# A nanobody against a RelE/ParE family toxin

The target is a type II toxin-antitoxin system RelE/ParE family toxin from Nitrospirillum amazonense, or possibly one domain of it: MLNLYFLPVAQSEIEAARQWYDDQLPDLGTRFLIAVDGVLARIQENPQQFPVVRAVSRRAIINGFPYALYFKVSGGNVYVTGCVHMRRHPRRWRR

The starting binder is a 112-residue nanobody: EVQLVESGGGLVQAGGSLRLSCVASGINFESATLAWYRQPPGNERDWVATIKIFTTEYADSVKGRFTVSRDNAKNTLYLQMNSLEPEDTATYYCWDNKNDIWGQGTLVTVSS

Numbering runs sequentially along each chain and follows no antibody scheme. All structures and effects on binding here come from computation, not measurement.

The site spans the target's N-terminal loop (M1 to N3), a strand (L4 to F6), and helical residues including I14, L33, I34, V36, D37, L40 and Q44. The binder meets the loop and strand with N28 and S31 in CDR1 and K98 in CDR3, while K52, I53, F54 and T55 in CDR2 lie mainly against the helical face. The starting design is the first running best.

## CDR2 and the helical face

Trial 1 makes K52E and T55Y in CDR2, and the variant is predicted to be a far worse binder than the running best. Both original residues touch the target's D37. The binder now docks differently, with E52 forming a salt bridge to target R31 and Y55 against target L28 and F65. Attractive new contacts need not compensate for a lost pose.

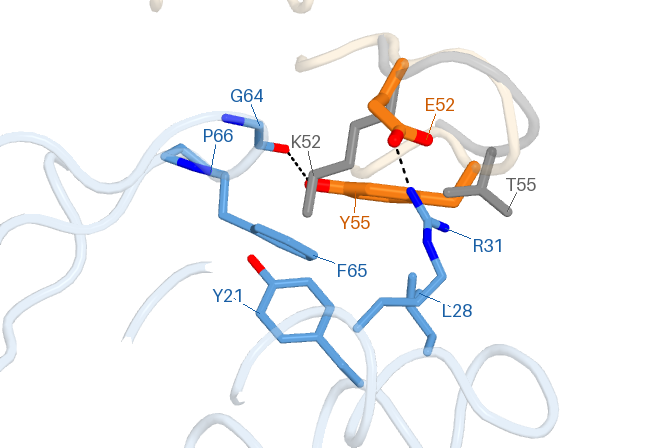
K52E and T55Y near target R31, L28 and F65, with the old binder laid onto the new pose (old side chains gray, new orange, target blue). Each close-up shows one of several predicted models, with close polar atoms joined by dashes; the text goes by what most predictions agree on, which may be fewer bonds.

In trial 2, the predicted outcome of I53H and T55L is a large loss of binding. Originally I53 rests on target F6 and L40, and T55 hydrogen-bonds to target D37. The variant has no reliable pose, perhaps because histidine brings polarity to a greasy surface while leucine removes a useful hydroxyl.

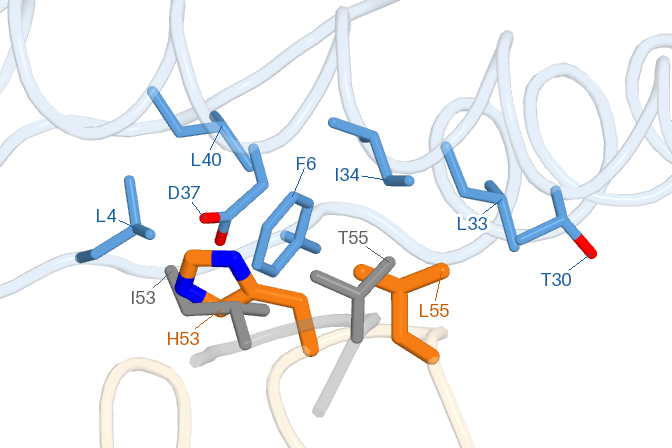
I53H and T55L near target F6, D37 and L40.

Edited by F54I, T55K and K98M in trial 3, the binder is expected to bind much less strongly. The F54 ring spans target F6, I14, L33, V36 and L40, a hydrophobic patch that isoleucine may be unable to cover. No dependable pose emerges, and the three edits cannot be separated.

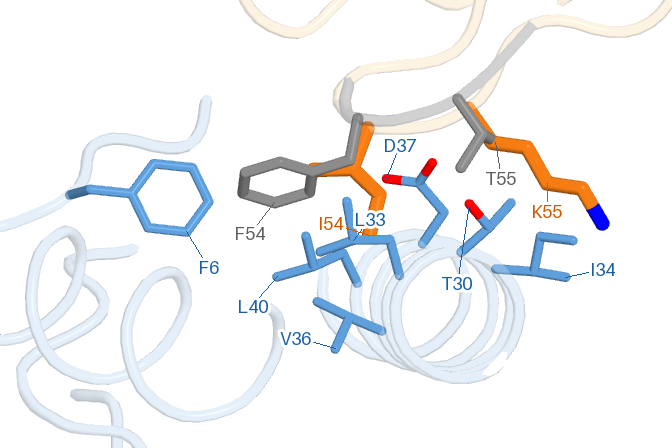
F54I and T55K near target F6, L33 and D37, with the variant laid onto the earlier pose.

## CDR1, CDR3 and the target's N-terminal end

Swapping in S31Y, T33I and K98A in trial 4 leaves a weaker predicted binder. In CDR1, Y31 leans on target Y5 and F6 but gives up serine's hydrogen bonds to target L4 and Q44. A98 still touches target M1, without lysine's hydrogen bond. Binder position 33 has no steady contact either way, so the lost polar contacts are the likelier cause.

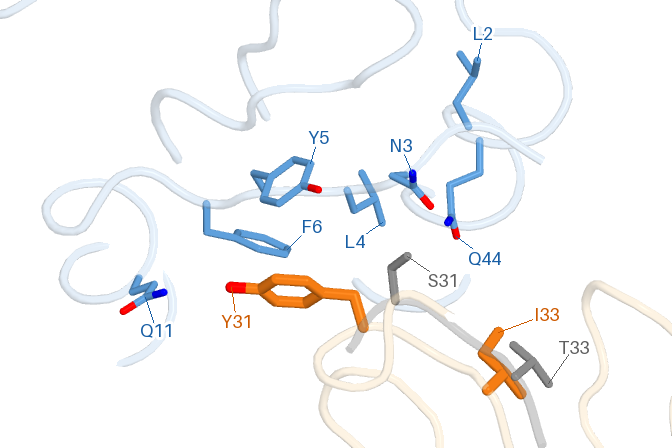
S31Y and T33I near target L4, Y5, F6 and Q44.

Trial 5's K52G and K98L variant should, by prediction, bind far less tightly than the running best. Glycine removes the side chain resting on target D37, and leucine cannot replace lysine's hydrogen bond to the target's M1 backbone. Either could explain why the binder finds no settled position.

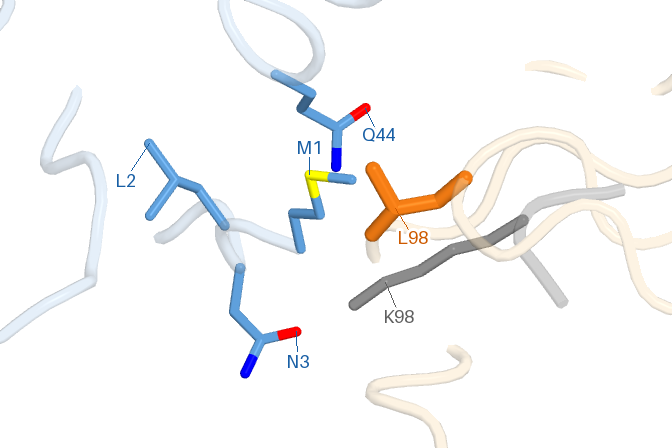
K98L near target M1, L2 and N3.

Next to the running best, trial 6's S31V, F54M and T55Y variant binds far worse in the model. Its placement is uncertain, but the edits remove small hydroxyl-bearing residues beside target L4 and D37, and put a flexible chain where a rigid ring covers the hydrophobic patch.

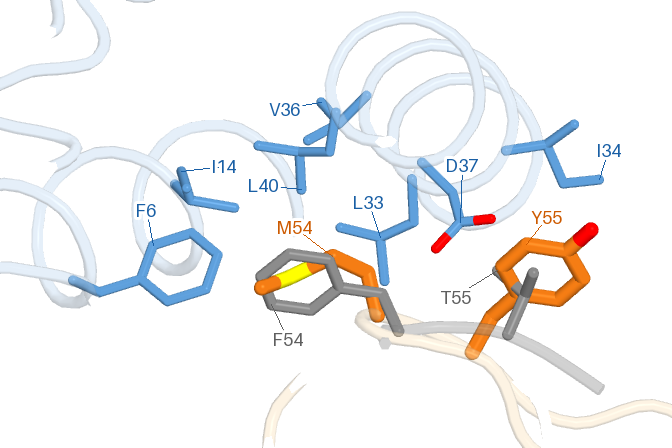
F54M and T55Y near target F6, L33, D37 and L40.

Trial 7 makes N28T and S31A in CDR1, giving a worse predicted binder than the running best. T28 trades a hydrogen bond to target Y5 for one to target N3. A31 still touches target L4 but loses the hydrogen bonds to L4 and Q44, suggesting that smallness alone is not enough here.

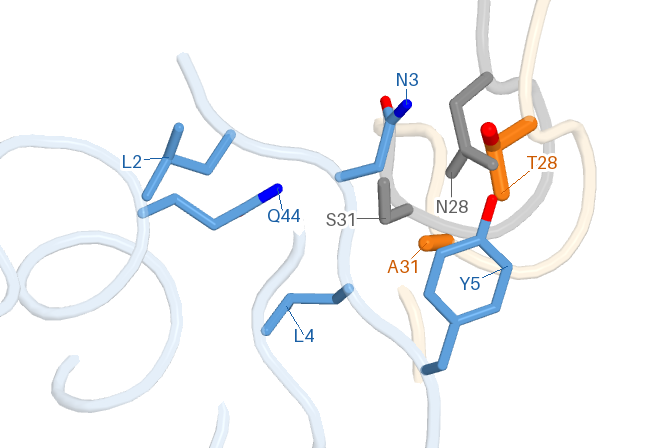
N28T and S31A near target N3, L4, Y5 and Q44.

## The hydrophobic patch and its rim

The computed outcome of N28W and F54R in trial 8 is a large loss of binding, with no trustworthy pose. Tryptophan replaces a small hydrogen-bonding residue beside target Y5. Arginine might seem suited to target D37, but it would also bring a charge into mostly hydrophobic surroundings.

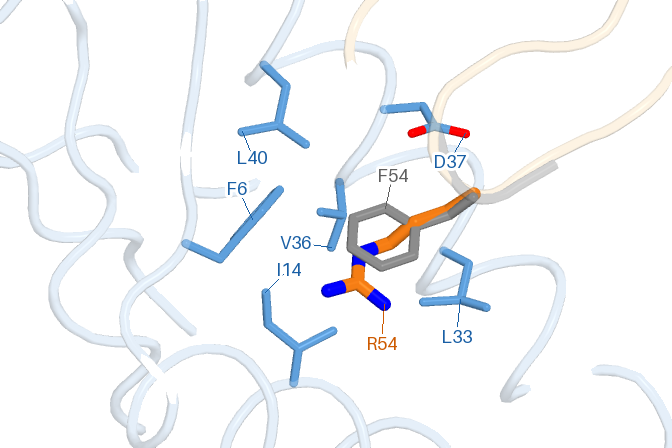
F54R near target F6, V36, D37 and L40, with the variant laid onto the earlier pose.

With N28D and F54Q, trial 9's binder is predicted to bind much less strongly. Aspartate keeps asparagine's shape beside target N3 and Y5, whereas glutamine offers the patch a polar amide instead of a ring. That looks the more disruptive edit, although no clear pose is available to check.

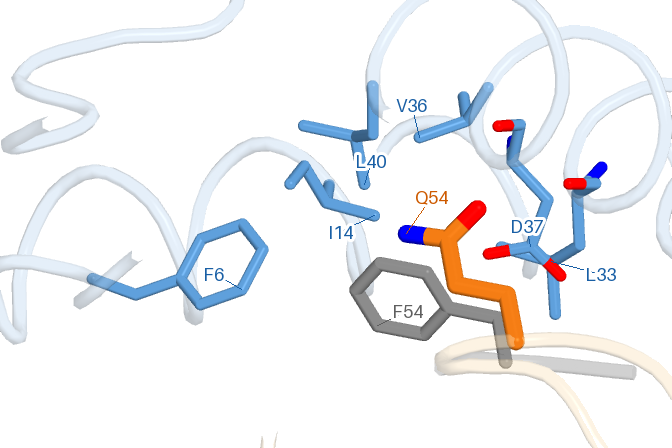
F54Q near target F6, I14, L33 and L40, with the variant laid onto the earlier pose.

Swapping in I53N and K98F in trial 10 leaves a much weaker predicted binder, again without a definite pose. Asparagine probably suits target F6 and L40 poorly, and phenylalanine's side chain cannot hydrogen-bond to the target's M1 backbone.

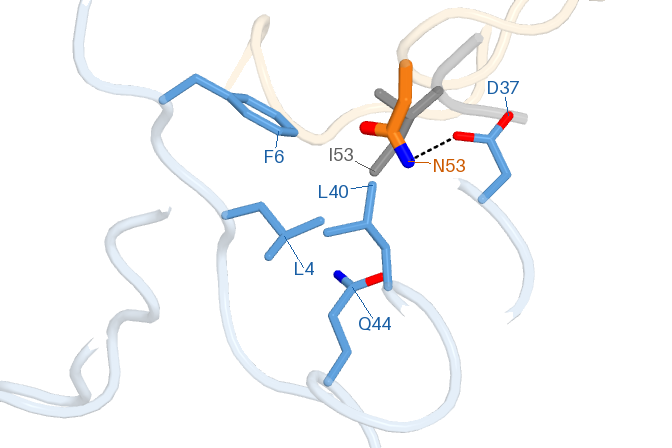
I53N near target L4, F6 and L40.

Trial 11's T55L and K98L variant is expected to bind far less tightly than the running best, and cannot be placed reliably. Leucine might suit target L33, I34 and M1, but neither new side chain can hydrogen-bond, as T55 does to target D37 and K98 to M1.

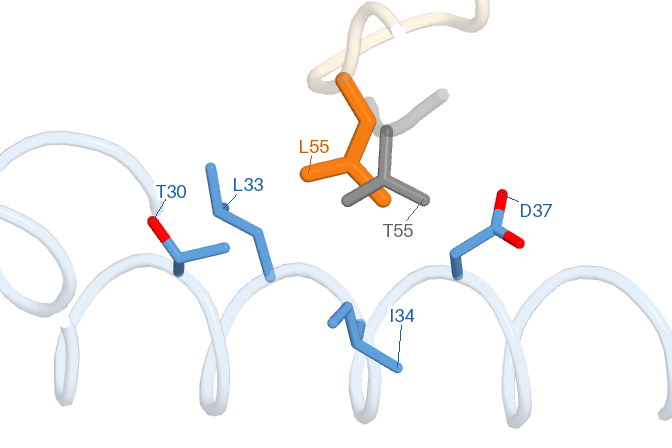
T55L near target L33, I34 and D37.

Next to the running best, trial 12's N28S, S31K and F54L variant has far worse predicted binding. Serine shortens the reach toward target Y5, lysine may crowd target L4, and leucine offers the patch less surface. With the pose unresolved, these remain guesses.

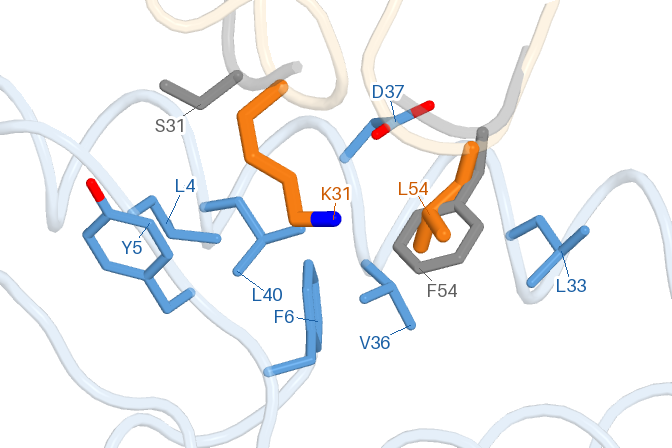
F54L and S31K near target L4, F6 and L40.

Trial 13 makes I53F in CDR2 and D100K in CDR3, giving a better predicted binder than the running best. F53 keeps isoleucine's contacts with target F6 and L40, reaches target L4 and Q44, and hydrogen-bonds through its backbone to target D37. The ring plausibly fills the space between strand and helix better. Position 100 has no steady contact before or after, though its charge reversal could contribute. Both edits carry forward.

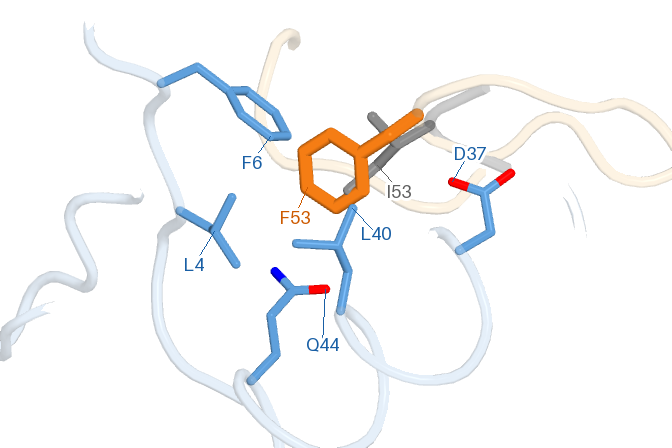
I53F near target L4, F6, D37, L40 and Q44.

## Where strand and helix meet

In trial 14, the predicted outcome of F29G and A32H in CDR1 is a gain in binding. Neither original residue touches the target steadily, nor does H32, and G29 only grazes target Y5. Their neighbours change more: binder E30 takes over from N28 against target N3 and Y5, and S31 gains a backbone-to-backbone hydrogen bond with target L4. Glycine's flexibility may let the loop settle along the strand. Both edits join the running best.

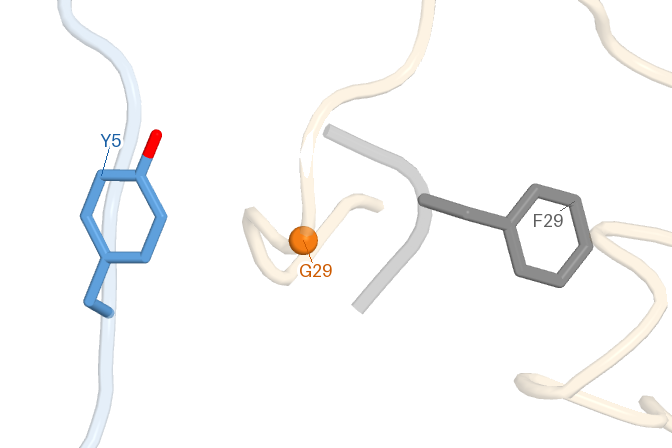
F29G near target Y5, with the old binder laid onto the new pose.

Edited by E30N and K52Y in trial 15, the binder is expected to bind much less strongly. N30 touches target F6 instead of N3 and Y5, and binder S31 loses its backbone bond with target L4. Y52 still meets target D37, but lacks lysine's complementary charge. Either change may matter.

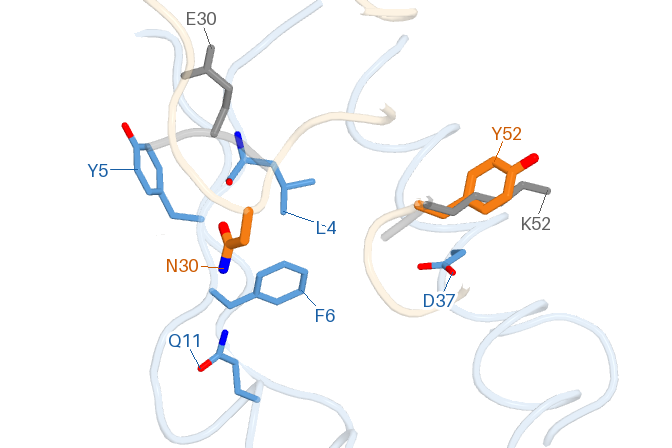
E30N and K52Y near target Y5, F6 and D37, with the old binder laid onto the new pose.

Swapping in F54V and T55N in trial 16 leaves a weaker predicted binder. V54 keeps target F6, L33 and V36 but no longer reaches I14 or L40. N55 loses target I34 and the side-chain hydrogen bond to D37. The backbone bonds to D37 survive, so poorer side-chain fit is the likely cost.

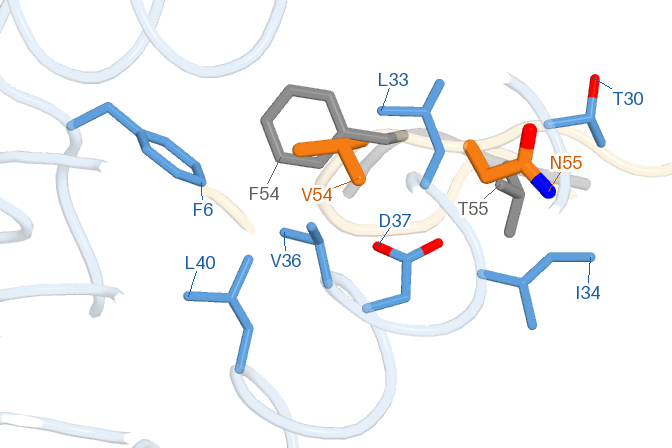
F54V and T55N near target L33, I34, D37 and L40.

Trial 17's E30G and F53L variant should, by prediction, bind less tightly than the running best. G30 gives up glutamate's packing on target N3 and Y5 and merely brushes the strand. L53 keeps target F6 and L40 but loses L4, consistent with the ring's extra reach being useful.

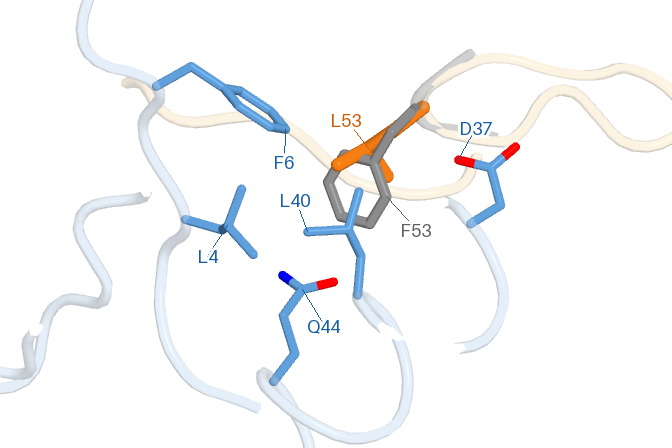
F53L near target L4, F6 and L40.

Next to the running best, trial 18's N28D, E30G and S31T variant binds better in the model. Binder positions 28 and 30 now only skim the target. T31 keeps the backbone bond with target L4 and adds one from its backbone to target Q44, though serine's packing on L4 and F6 is gone. The contacts do not fully explain the gain, but E30G's presence makes F53L the likelier liability in trial 17. All three edits carry forward.

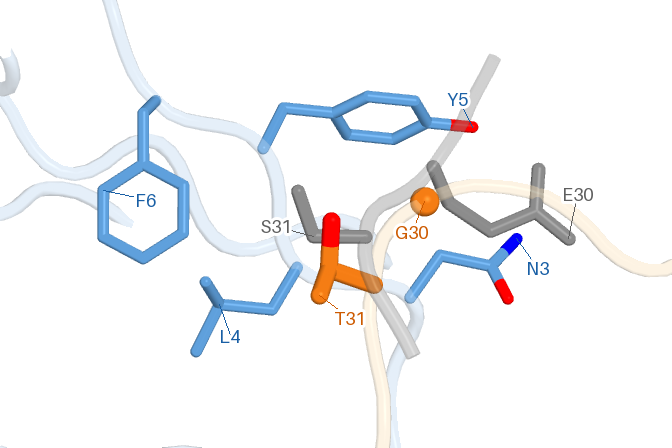
S31T and E30G near target N3, L4, Y5 and F6.

Trial 19 makes F53W and F54N, giving a far worse predicted binder than the running best, with no convincing pose. Tryptophan may overfill the space by target L4 and L40, while asparagine puts a small polar group on the hydrophobic patch.

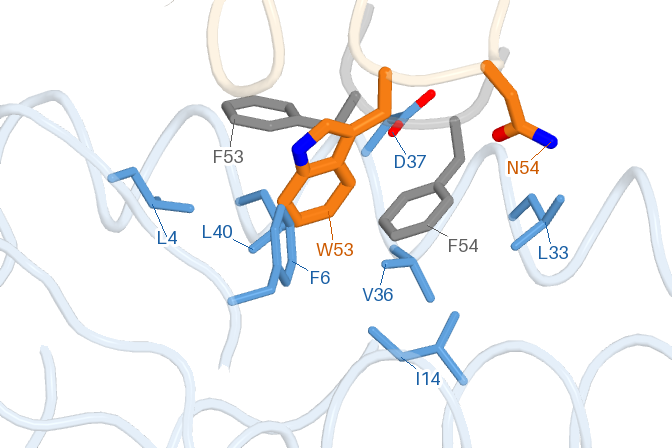
F53W and F54N near target L4, F6, L33 and L40, with the variant laid onto the earlier pose.

## The whole interface

The best design overall comes from trial 18 and carries N28D, F29G, E30G, S31T, A32H, I53F and D100K. It has a confidently modelled interface and is predicted to bind far better than the start.

Its sequence is: EVQLVESGGGLVQAGGSLRLSCVASGIDGGTHTLAWYRQPPGNERDWVATIKFFTTEYADSVKGRFTVSRDNAKNTLYLQMNSLEPEDTATYYCWDNKNKIWGQGTLVTVSS

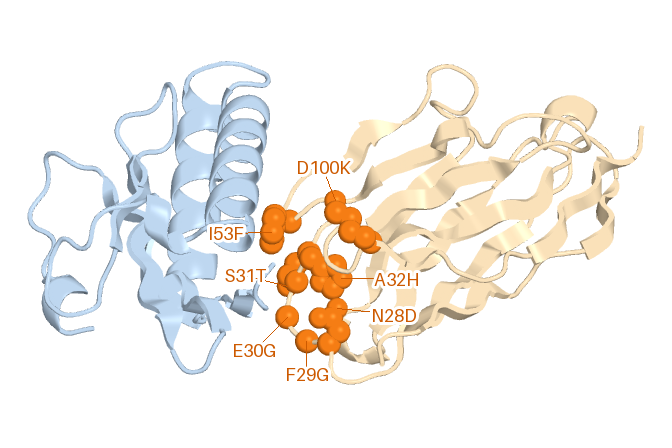
The final complex, with the target pale blue, the binder pale orange and side chains that differ from the start as orange spheres.

## What this target wants

The predictions favor phenylalanines at binder positions 53 and 54, covering target L4, F6, I14, L33, V36 and L40. Beside them, they favor K52 and T55 around target D37, which accepts hydrogen bonds from the CDR2 backbone and the threonine side chain.

Along the target's strand, they favor serine or threonine at binder position 31, with its backbone bonded to target L4, in a loop that accommodates glycines at 29 and 30. At the target's N-terminal loop they favor K98, which in the final design lies along M1 to N3 and hydrogen-bonds to N3.

They disfavor smaller or polar replacements for the two rings, large side chains at 31 or 55, and removal of either interface lysine. Because every trial combines edits, these preferences are inferences from patterns, and none is the isolated effect of one residue.